Client: The target is the BRCT domain of DNA ligase from Mycoplasmopsis pulmonis.

Target sequence: IQSTKLENKTFLITGTLEKPRDFYKNLIIQNGGIISSSISKKLDYLIVGQNPGSKEKKAMELNIKIIDEEFLKKMLE

Starting nanobody: QLQLVESGGGLVQAGGSMRLSCAASRNSDIGAMGWHRQAPGKQRELVAKISLKFTKYADSVKGRFTISRDNTKNTVYLQMNSLKVEDTAVYYCAAEDYLLGRTYWGQGTQVTVSS

A model of the two together, with the target as the first chain:
Amino acid sequence: IQSTKLENKTFLITGTLEKPRDFYKNLIIQNGGIISSSISKKLDYLIVGQNPGSKEKKAMELNIKIIDEEFLKKMLE
Amino acid sequence: QLQLVESGGGLVQAGGSMRLSCAASRNSDIGAMGWHRQAPGKQRELVAKISLKFTKYADSVKGRFTISRDNTKNTVYLQMNSLKVEDTAVYYCAAEDYLLGRTYWGQGTQVTVSS
């Protein structure tokens, strides 16, 4: 663990980001975050890349916070 | 504190159109913006919400209302077409600050649709 900036927050990645998903998953874990395997009311953040599937509609309906790669970088500053 | 200033309300005939604007006083950390409304004697309800490019609408306004957001101006818009008397309400802008976990509300703007 490199920091606690994302401590106790859960993330799910959908679509294609600038770097491979494992890069972002490791970055989140190194900063105290938790990677979720599915979308549910317990998910804190959905990170959306290019050409996402249908998860975004569910996230809007469940009031899950939808962010992009740039916003994730802000959380770590 | 974040302040939200709504504009564009007023009186309009049924079948008409109106555009609401809501400007945020700063441009940082807002993840979602939207509009809620409250008619006399009723509970406040979500009208429309936008996060990134993704939108959500109340069923009663789908196809008639369009939400959009200009991130360079920290402004959200609600285009309301084919207005009905039942759309009469005070409309409130909302902004969600994801970093602080807070929702900010505007003071509200009255929209009155006459038959």
């Amino acid at each position: 663990i490199q920091s606690t900036k994302l401590e106790n927050k859960t993330f799910l990645i959908t679509g294609t980001l600038e770097k491979p998903r494992d890069f972002y998953k490791n970055l989140i874990i190194q900063n105290g975050g938790i990677i979720s395997s599915s979308i549910s009311k317990k998910l804190d953040y959905l990170i959306v890349g290019q050409n996402p599937g249908s998860k975004e509609k569910k996230a809007m309906e469940l009031n899950i916070k939808i962010i992009d790669e740039e916003f994730l970088k802000k959380m770590l500053e | 504190q974040l302040q939200l200033v709504e504009s564009g309300g007023g009186l309009v005939q049924a079948g008409g159109s109106m555009r609401l604007s809501c400007a945020a006083s700063r441009n940082s950390d807002i993840g979602a913006m939207g509009w809620h409304r409250q008619a006399p004697g009723k509970q406040r309800e979500l009208v429309a919400k936008i996060s990134l490019k993704f939108t959500k609408y109340a069923d009663s306004v789908k196809g008639r209302f369009t939400i959009s957001r200009d991130n360079t101006k920290n402004t959200v818009y609600l285009q309301m077409n084919s207005l009905k008397v039942e759309d009469t309400a005070v409309y409130y802008c909302a902004a969600e600050d994801y970093l602080l976990g807070r929702t900010y509300w505007g003071q509200g703007t009255q929209v009155t649709v006459s038959s």

Consultant: All structures and binding outcomes here are computed predictions, with no measurements behind them.

Client: With each chain numbered sequentially, what does the binder edit pair p.Leu52Arg/p.Tyr98Arg do to binding?

Consultant: It greatly impairs predicted binding, so the starting design remains the baseline. There, binder Leu52 in CDR2 rests against target Ile66, Ile67 and Asp68, while Tyr98 in CDR3 meets target Lys65, Ile67 and Phe71. The variant has no reliable placement. Arginines may suit this largely hydrophobic surface poorly, but their effects can't be separated.

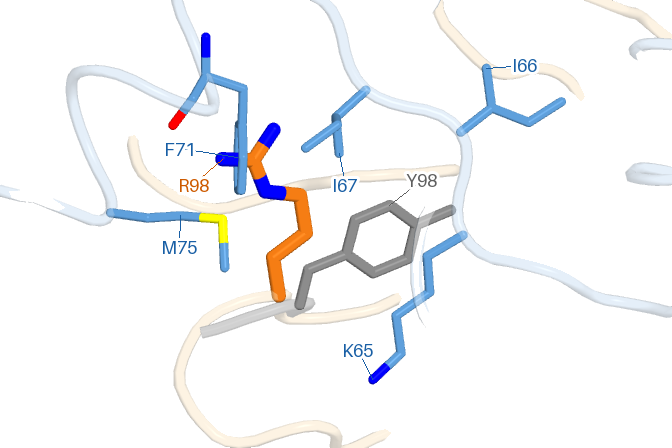
The p.Tyr98Arg edit overlaid on the baseline pose, with the old side chain gray, the new one orange, and target residues including Lys65, Ile67 and Phe71 blue. The close-ups each come from a single predicted structure, whose polar contacts are dashed; the description keeps to bonds found in a majority of the models.

Client: Would you keep the p.Tyr98Gln variant or drop it?

Consultant: Drop it; predicted binding suffers badly. No convincing complex forms, perhaps because glutamine can't replace the ring's packing against target Ile67 and Phe71.

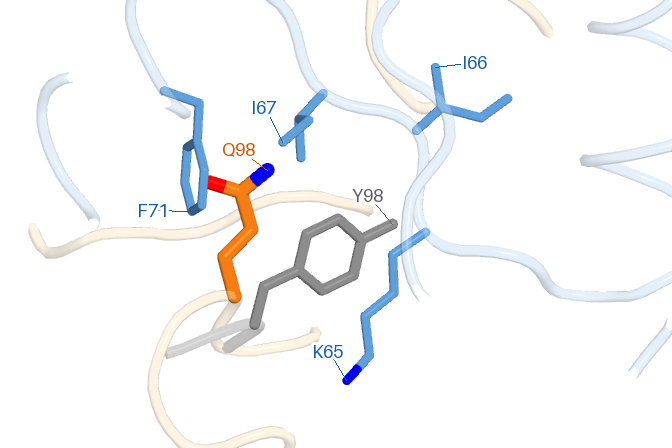
The p.Tyr98Gln edit overlaid on the baseline pose, with target Lys65, Ile67 and Phe71.

Client: Does p.Asp29Glu/p.Lys56Tyr bind more tightly or more loosely than the baseline?

Consultant: Neither; it is predicted to bind about as well, and the baseline stays. In CDR1, Glu29 only grazes target Phe71 and Lys74, as aspartate does. In CDR2, Tyr56 keeps lysine's contact with target Met60 and adds Glu61, without evident benefit.

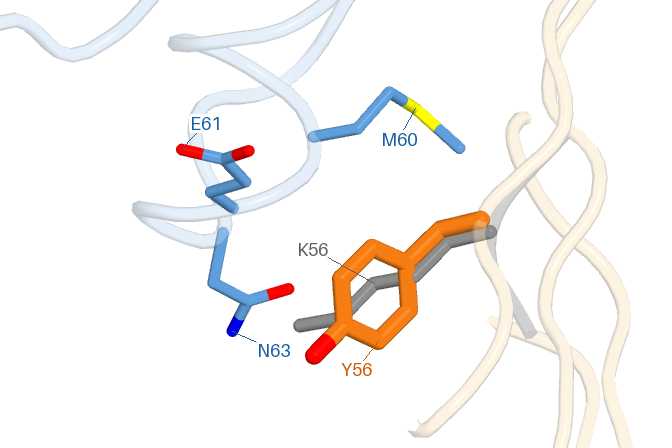
The p.Lys56Tyr edit with target Met60, Glu61 and Asn63.

Client: Could p.Asp29Ile/p.Leu52Phe weaken the interaction?

Consultant: Yes, it is expected to weaken it greatly. The binder has no dependable pose. Its Asp29 has little contact to lose, so I suspect phenylalanine fits poorly where Leu52 meets target Ile66 and Ile67, though neither edit is isolated.

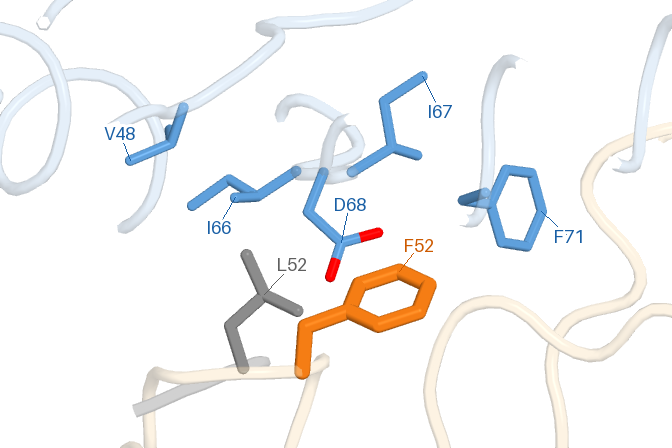
The p.Leu52Phe edit with target Ile66, Ile67 and Asp68.

Client: Briefly: p.Ser28Lys and binding?

Consultant: It impairs predicted binding severely. Ser28 in CDR1 has no consistent contact with the target, yet the longer, charged lysine leaves the complex uncertain. The contacts don't explain this.

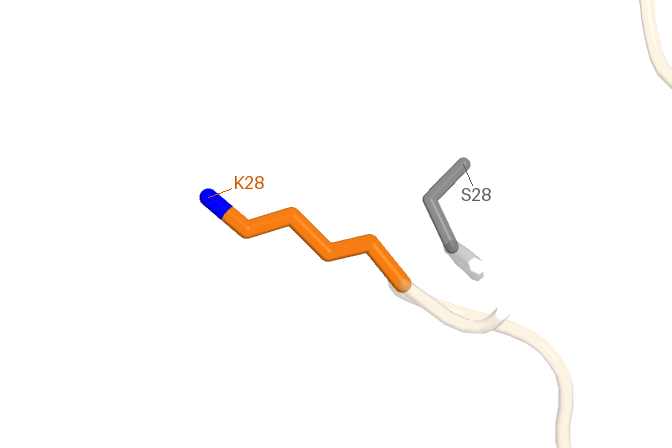
The p.Ser28Lys edit, with no target residue near enough to draw.

Client: Would you keep or drop p.Phe54Tyr/p.Leu99Asp?

Consultant: Drop it; modelled binding suffers greatly. In the baseline, Phe54 in CDR2 lies against target Val48, Glu56, Met60 and Ile66, and Leu99 in CDR3 against target Phe71 and Met75. Both edits add polarity, and this trial alone can't say which costs the binder its reliable pose.

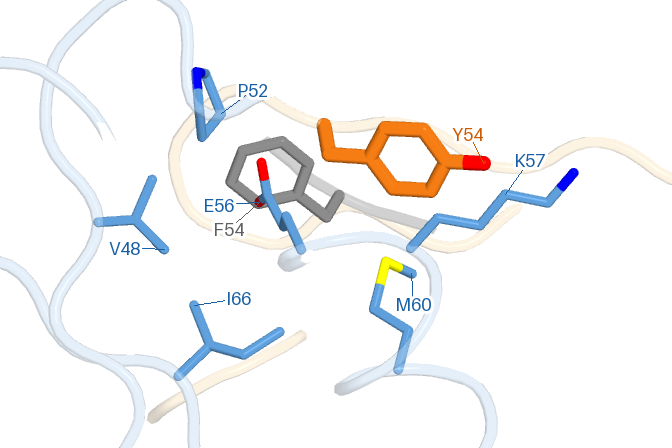
The p.Phe54Tyr edit with target Val48, Glu56, Lys57, Met60 and Ile66.

Client: Does p.Phe54Tyr alone bind more tightly or more loosely?

Consultant: Neither; computed binding is about the same, so it isn't adopted. Tyrosine keeps the ring and the same target neighbours, and a backbone hydrogen bond appears between binder Tyr98 and target Tyr45. The hydroxyl seems tolerated, which casts suspicion on p.Leu99Asp in the previous trial.

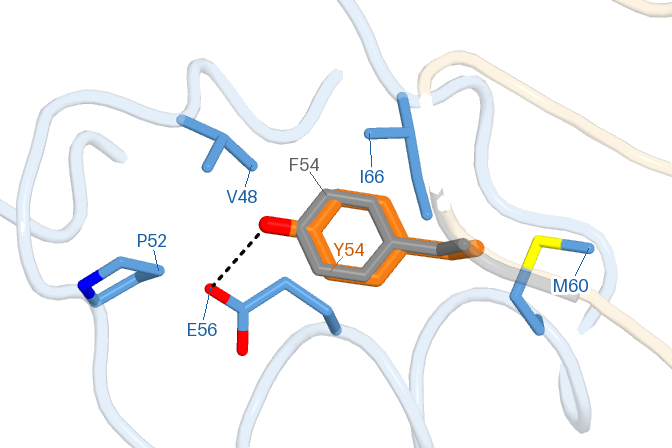
The p.Phe54Tyr edit with target Val48, Pro52, Glu56, Met60 and Ile66.

Client: Could p.Ser51Phe weaken the interaction?

Consultant: Yes, the prediction is far weaker binding. Ser51 in CDR2 touches target Met60 and hydrogen-bonds to the backbone of Ile66. Phenylalanine's side chain can't make that bond and is probably too bulky here; no trustworthy pose emerges.

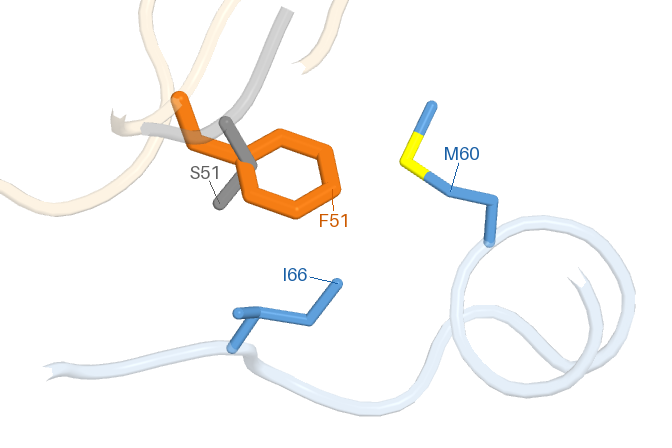
The p.Ser51Phe edit with target Met60 and Ile66.

Client: What does p.Phe54Ile/p.Thr55Tyr do to binding?

Consultant: It impairs predicted binding. Binder Ile54 still meets target Glu56, Met60 and Ile66 but loses Val48, while neighbouring Tyr55, like threonine, only brushes Met60. The Tyr98 backbone bond to target Tyr45 appears too. Losing the ring's reach is a plausible cause, though p.Thr55Tyr may contribute.

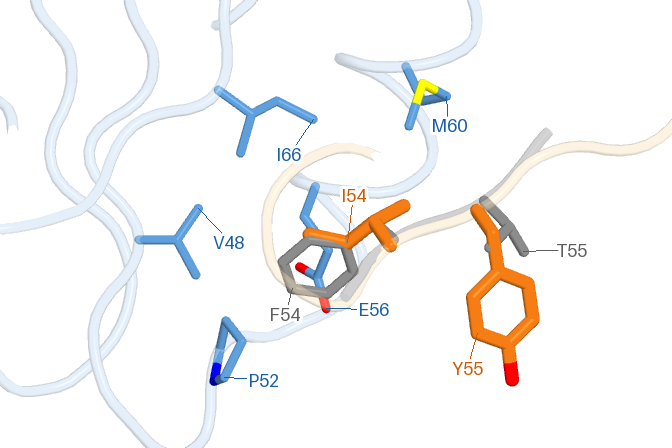
The p.Phe54Ile/p.Thr55Tyr edits with target Val48, Glu56, Met60 and Ile66.

Client: Would you keep or drop p.Leu52Met?

Consultant: Drop it; expected binding falls sharply, with no credible pose. Methionine is hydrophobic too, so the surface at target Ile66, Ile67 and Asp68 seems to favor leucine's branched shape in particular.

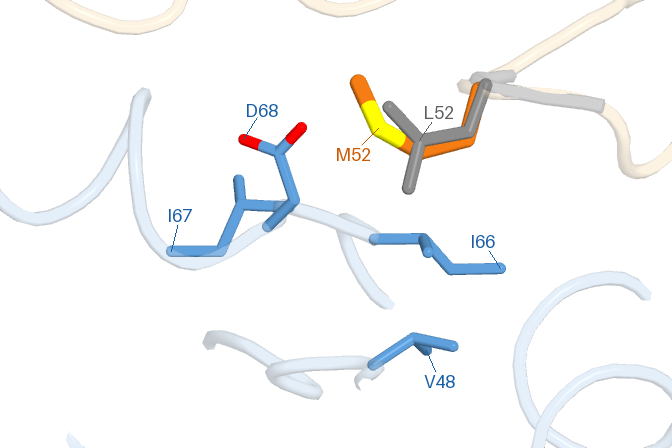
The p.Leu52Met edit with target Val48, Ile66, Ile67 and Asp68.

Client: Does p.Asp29Leu/p.Lys56Glu bind more tightly or more loosely?

Consultant: Far more loosely, by prediction. Binder Leu29 gains packing against target Phe71, Lys74 and Met75, and the Tyr98 backbone bonds to target Tyr45. But the binder's new Glu56 loses lysine's contact with target Met60, and Ser51 loses its bond to target Ile66. The charge reversal may be responsible, since the target's own Glu56 and Glu61 make that helix acidic.

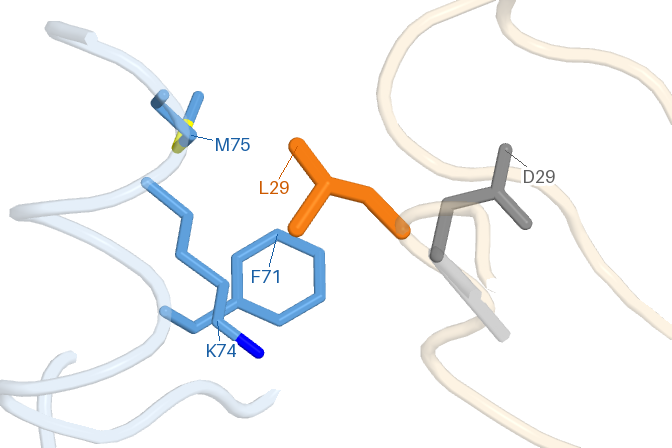
The p.Asp29Leu edit with target Phe71, Lys74 and Met75.

Client: Could p.Ser51Val/p.Tyr98Glu weaken the interaction?

Consultant: Unlikely; modelled binding stays similar, and the baseline is unchanged. Binder Val51 trades serine's hydrogen bond for packing against target Ile66 and still touches Met60, which binder Phe54 no longer does. Glu98 loses target Ile67, keeps Lys65 and Phe71, and makes the backbone bond to Tyr45.

So a ring at binder position 98 isn't indispensable. Unlike glutamine, glutamate may benefit from the charge on target Lys65, or valine may offset a loss.

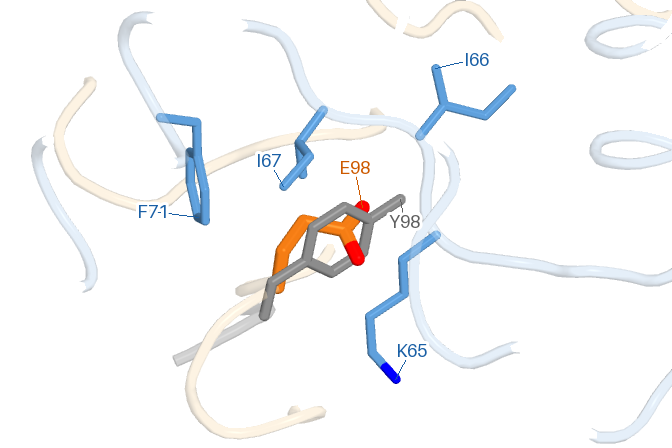
The p.Tyr98Glu edit with target Lys65, Ile67 and Phe71.

Client: Briefly: p.Leu99Asp alone and binding?

Consultant: It impairs computed binding drastically, leaving no reliable pose. Leucine's nonpolar contact with target Phe71 and Met75 gives way to a short, charged side chain that is probably costly to shield from water. This edit suffices to account for the earlier loss alongside p.Phe54Tyr.

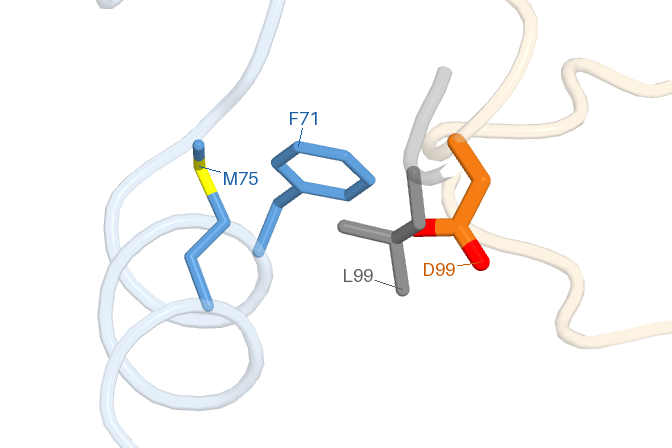
The p.Leu99Asp edit with target Phe71 and Met75.

Client: Would you keep or drop p.Leu52Ser/p.Lys56Tyr?

Consultant: Drop it; predicted binding suffers heavily, and the binder's placement is uncertain. Binder Tyr56 is tolerated alongside p.Asp29Glu, so the likelier cause is that small, polar Ser52 can't cover target Ile66 and Ile67 as leucine does.

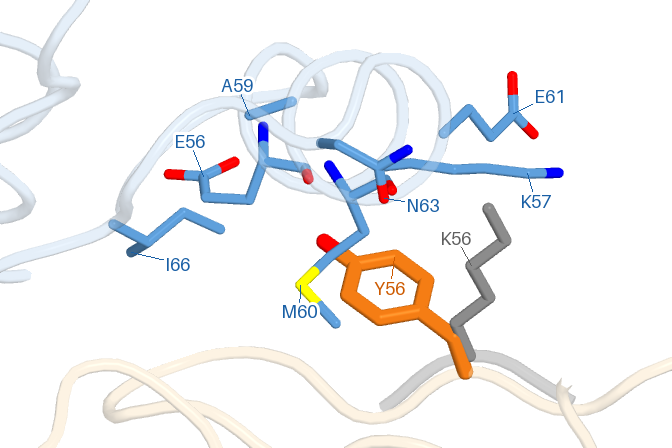
The p.Lys56Tyr edit overlaid on the baseline pose, with target residues including Met60, Glu61 and Asn63.

Client: Does p.Asp29Phe bind more tightly or more loosely?

Consultant: More tightly, by prediction, and it becomes the baseline. Where aspartate only skims target Phe71 and Lys74, binder Phe29 settles against both and reaches Met75. A large nonpolar ring plausibly suits this helix face, including lysine's hydrocarbon stem. The Tyr98 backbone bond to target Tyr45 also forms, but it appears in neutral and poorer variants too, so it is unlikely to explain the gain alone.

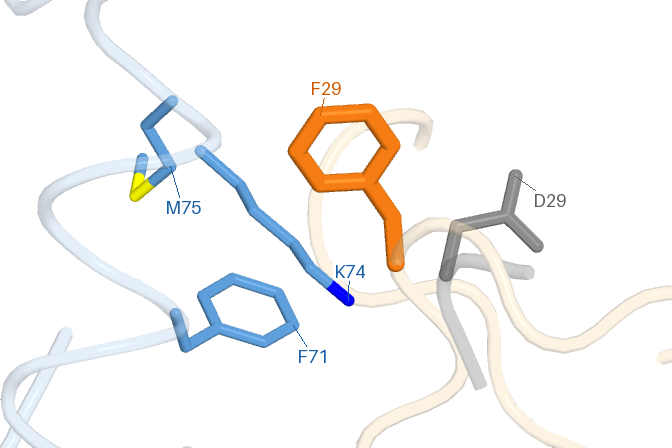
The p.Asp29Phe edit with target Phe71, Lys74 and Met75.

Client: Could adding p.Ser51Val/p.Phe54Tyr to that baseline weaken the interaction?

Consultant: Unlikely; it is predicted to strengthen it, and both edits carry forward. Binder Val51 gives up the hydrogen bond to target Ile66 and nestles against Met60 and Ile66. Tyr54 retains phenylalanine's contacts, while Leu52 loses touch with target Ile66. Tyrosine alone is neutral on the earlier baseline, which hints at valine's compact hydrophobic packing, but valine is never tried alone, so the gain belongs to the pair.

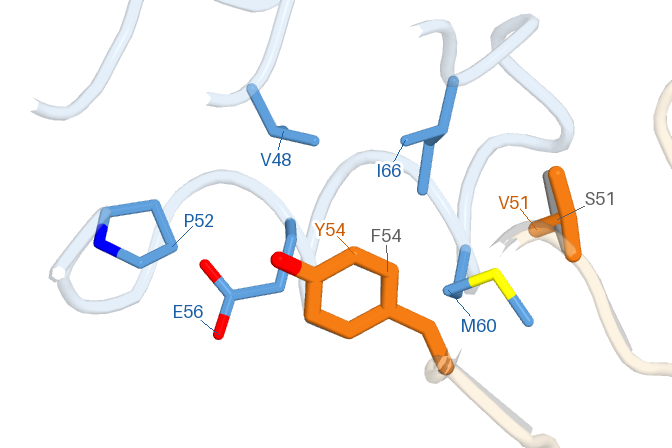
The p.Ser51Val/p.Phe54Tyr edits with target Val48, Glu56, Met60 and Ile66.

Client: Which design is best overall?

Consultant: The one carrying p.Asp29Phe/p.Ser51Val/p.Phe54Tyr. Its predicted binding is far better than the starting design's, and its interface is modelled with confidence.

Final sequence: QLQLVESGGGLVQAGGSMRLSCAASRNSFIGAMGWHRQAPGKQRELVAKIVLKYTKYADSVKGRFTISRDNTKNTVYLQMNSLKVEDTAVYYCAAEDYLLGRTYWGQGTQVTVSS

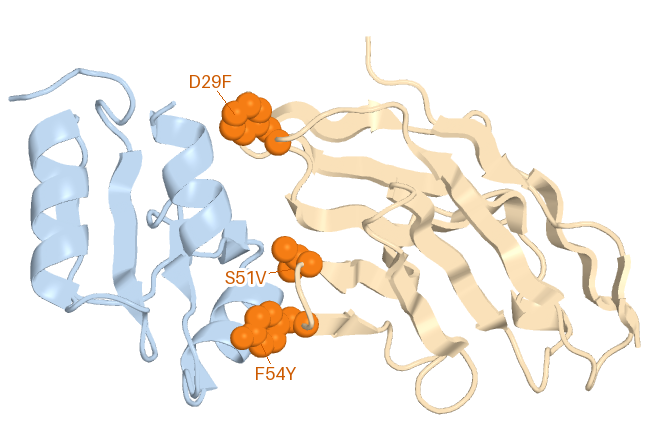
The whole final complex, with the target pale blue, the binder pale orange, and the changed side chains Phe29, Val51 and Tyr54 as orange spheres.

Client: What does this target want from a binder?

Consultant: The predictions favor closely fitted, mostly hydrophobic contact in two areas. Around target Phe71, Lys74 and Met75, they favor phenylalanine at binder position 29. Nearby, binder Tyr98 covers target Lys65, Ile67 and Phe71, and backbone hydrogen bonds link binder Ser28 to target Lys74 and binder Tyr98 to target Tyr45.

Around target Met60 and Ile66 to Asp68, they favor a CDR2 with a small residue at 51, leucine at 52 and an aromatic ring at 54, with Val51 and Tyr54 the best pairing tried. Binder Lys49 and Lys56 also lean on target Met60, and Lys49 hydrogen-bonds to target Asn63.

On the binder, the predictions argue against replacing Leu52, and against bulk at 51, lysine at 28, glutamine at 98 or aspartate at 99, even though Leu99 isn't among the final design's main contacts. Isoleucine at 54 and an acid at 56 also look unfavorable, but that evidence comes only from paired edits.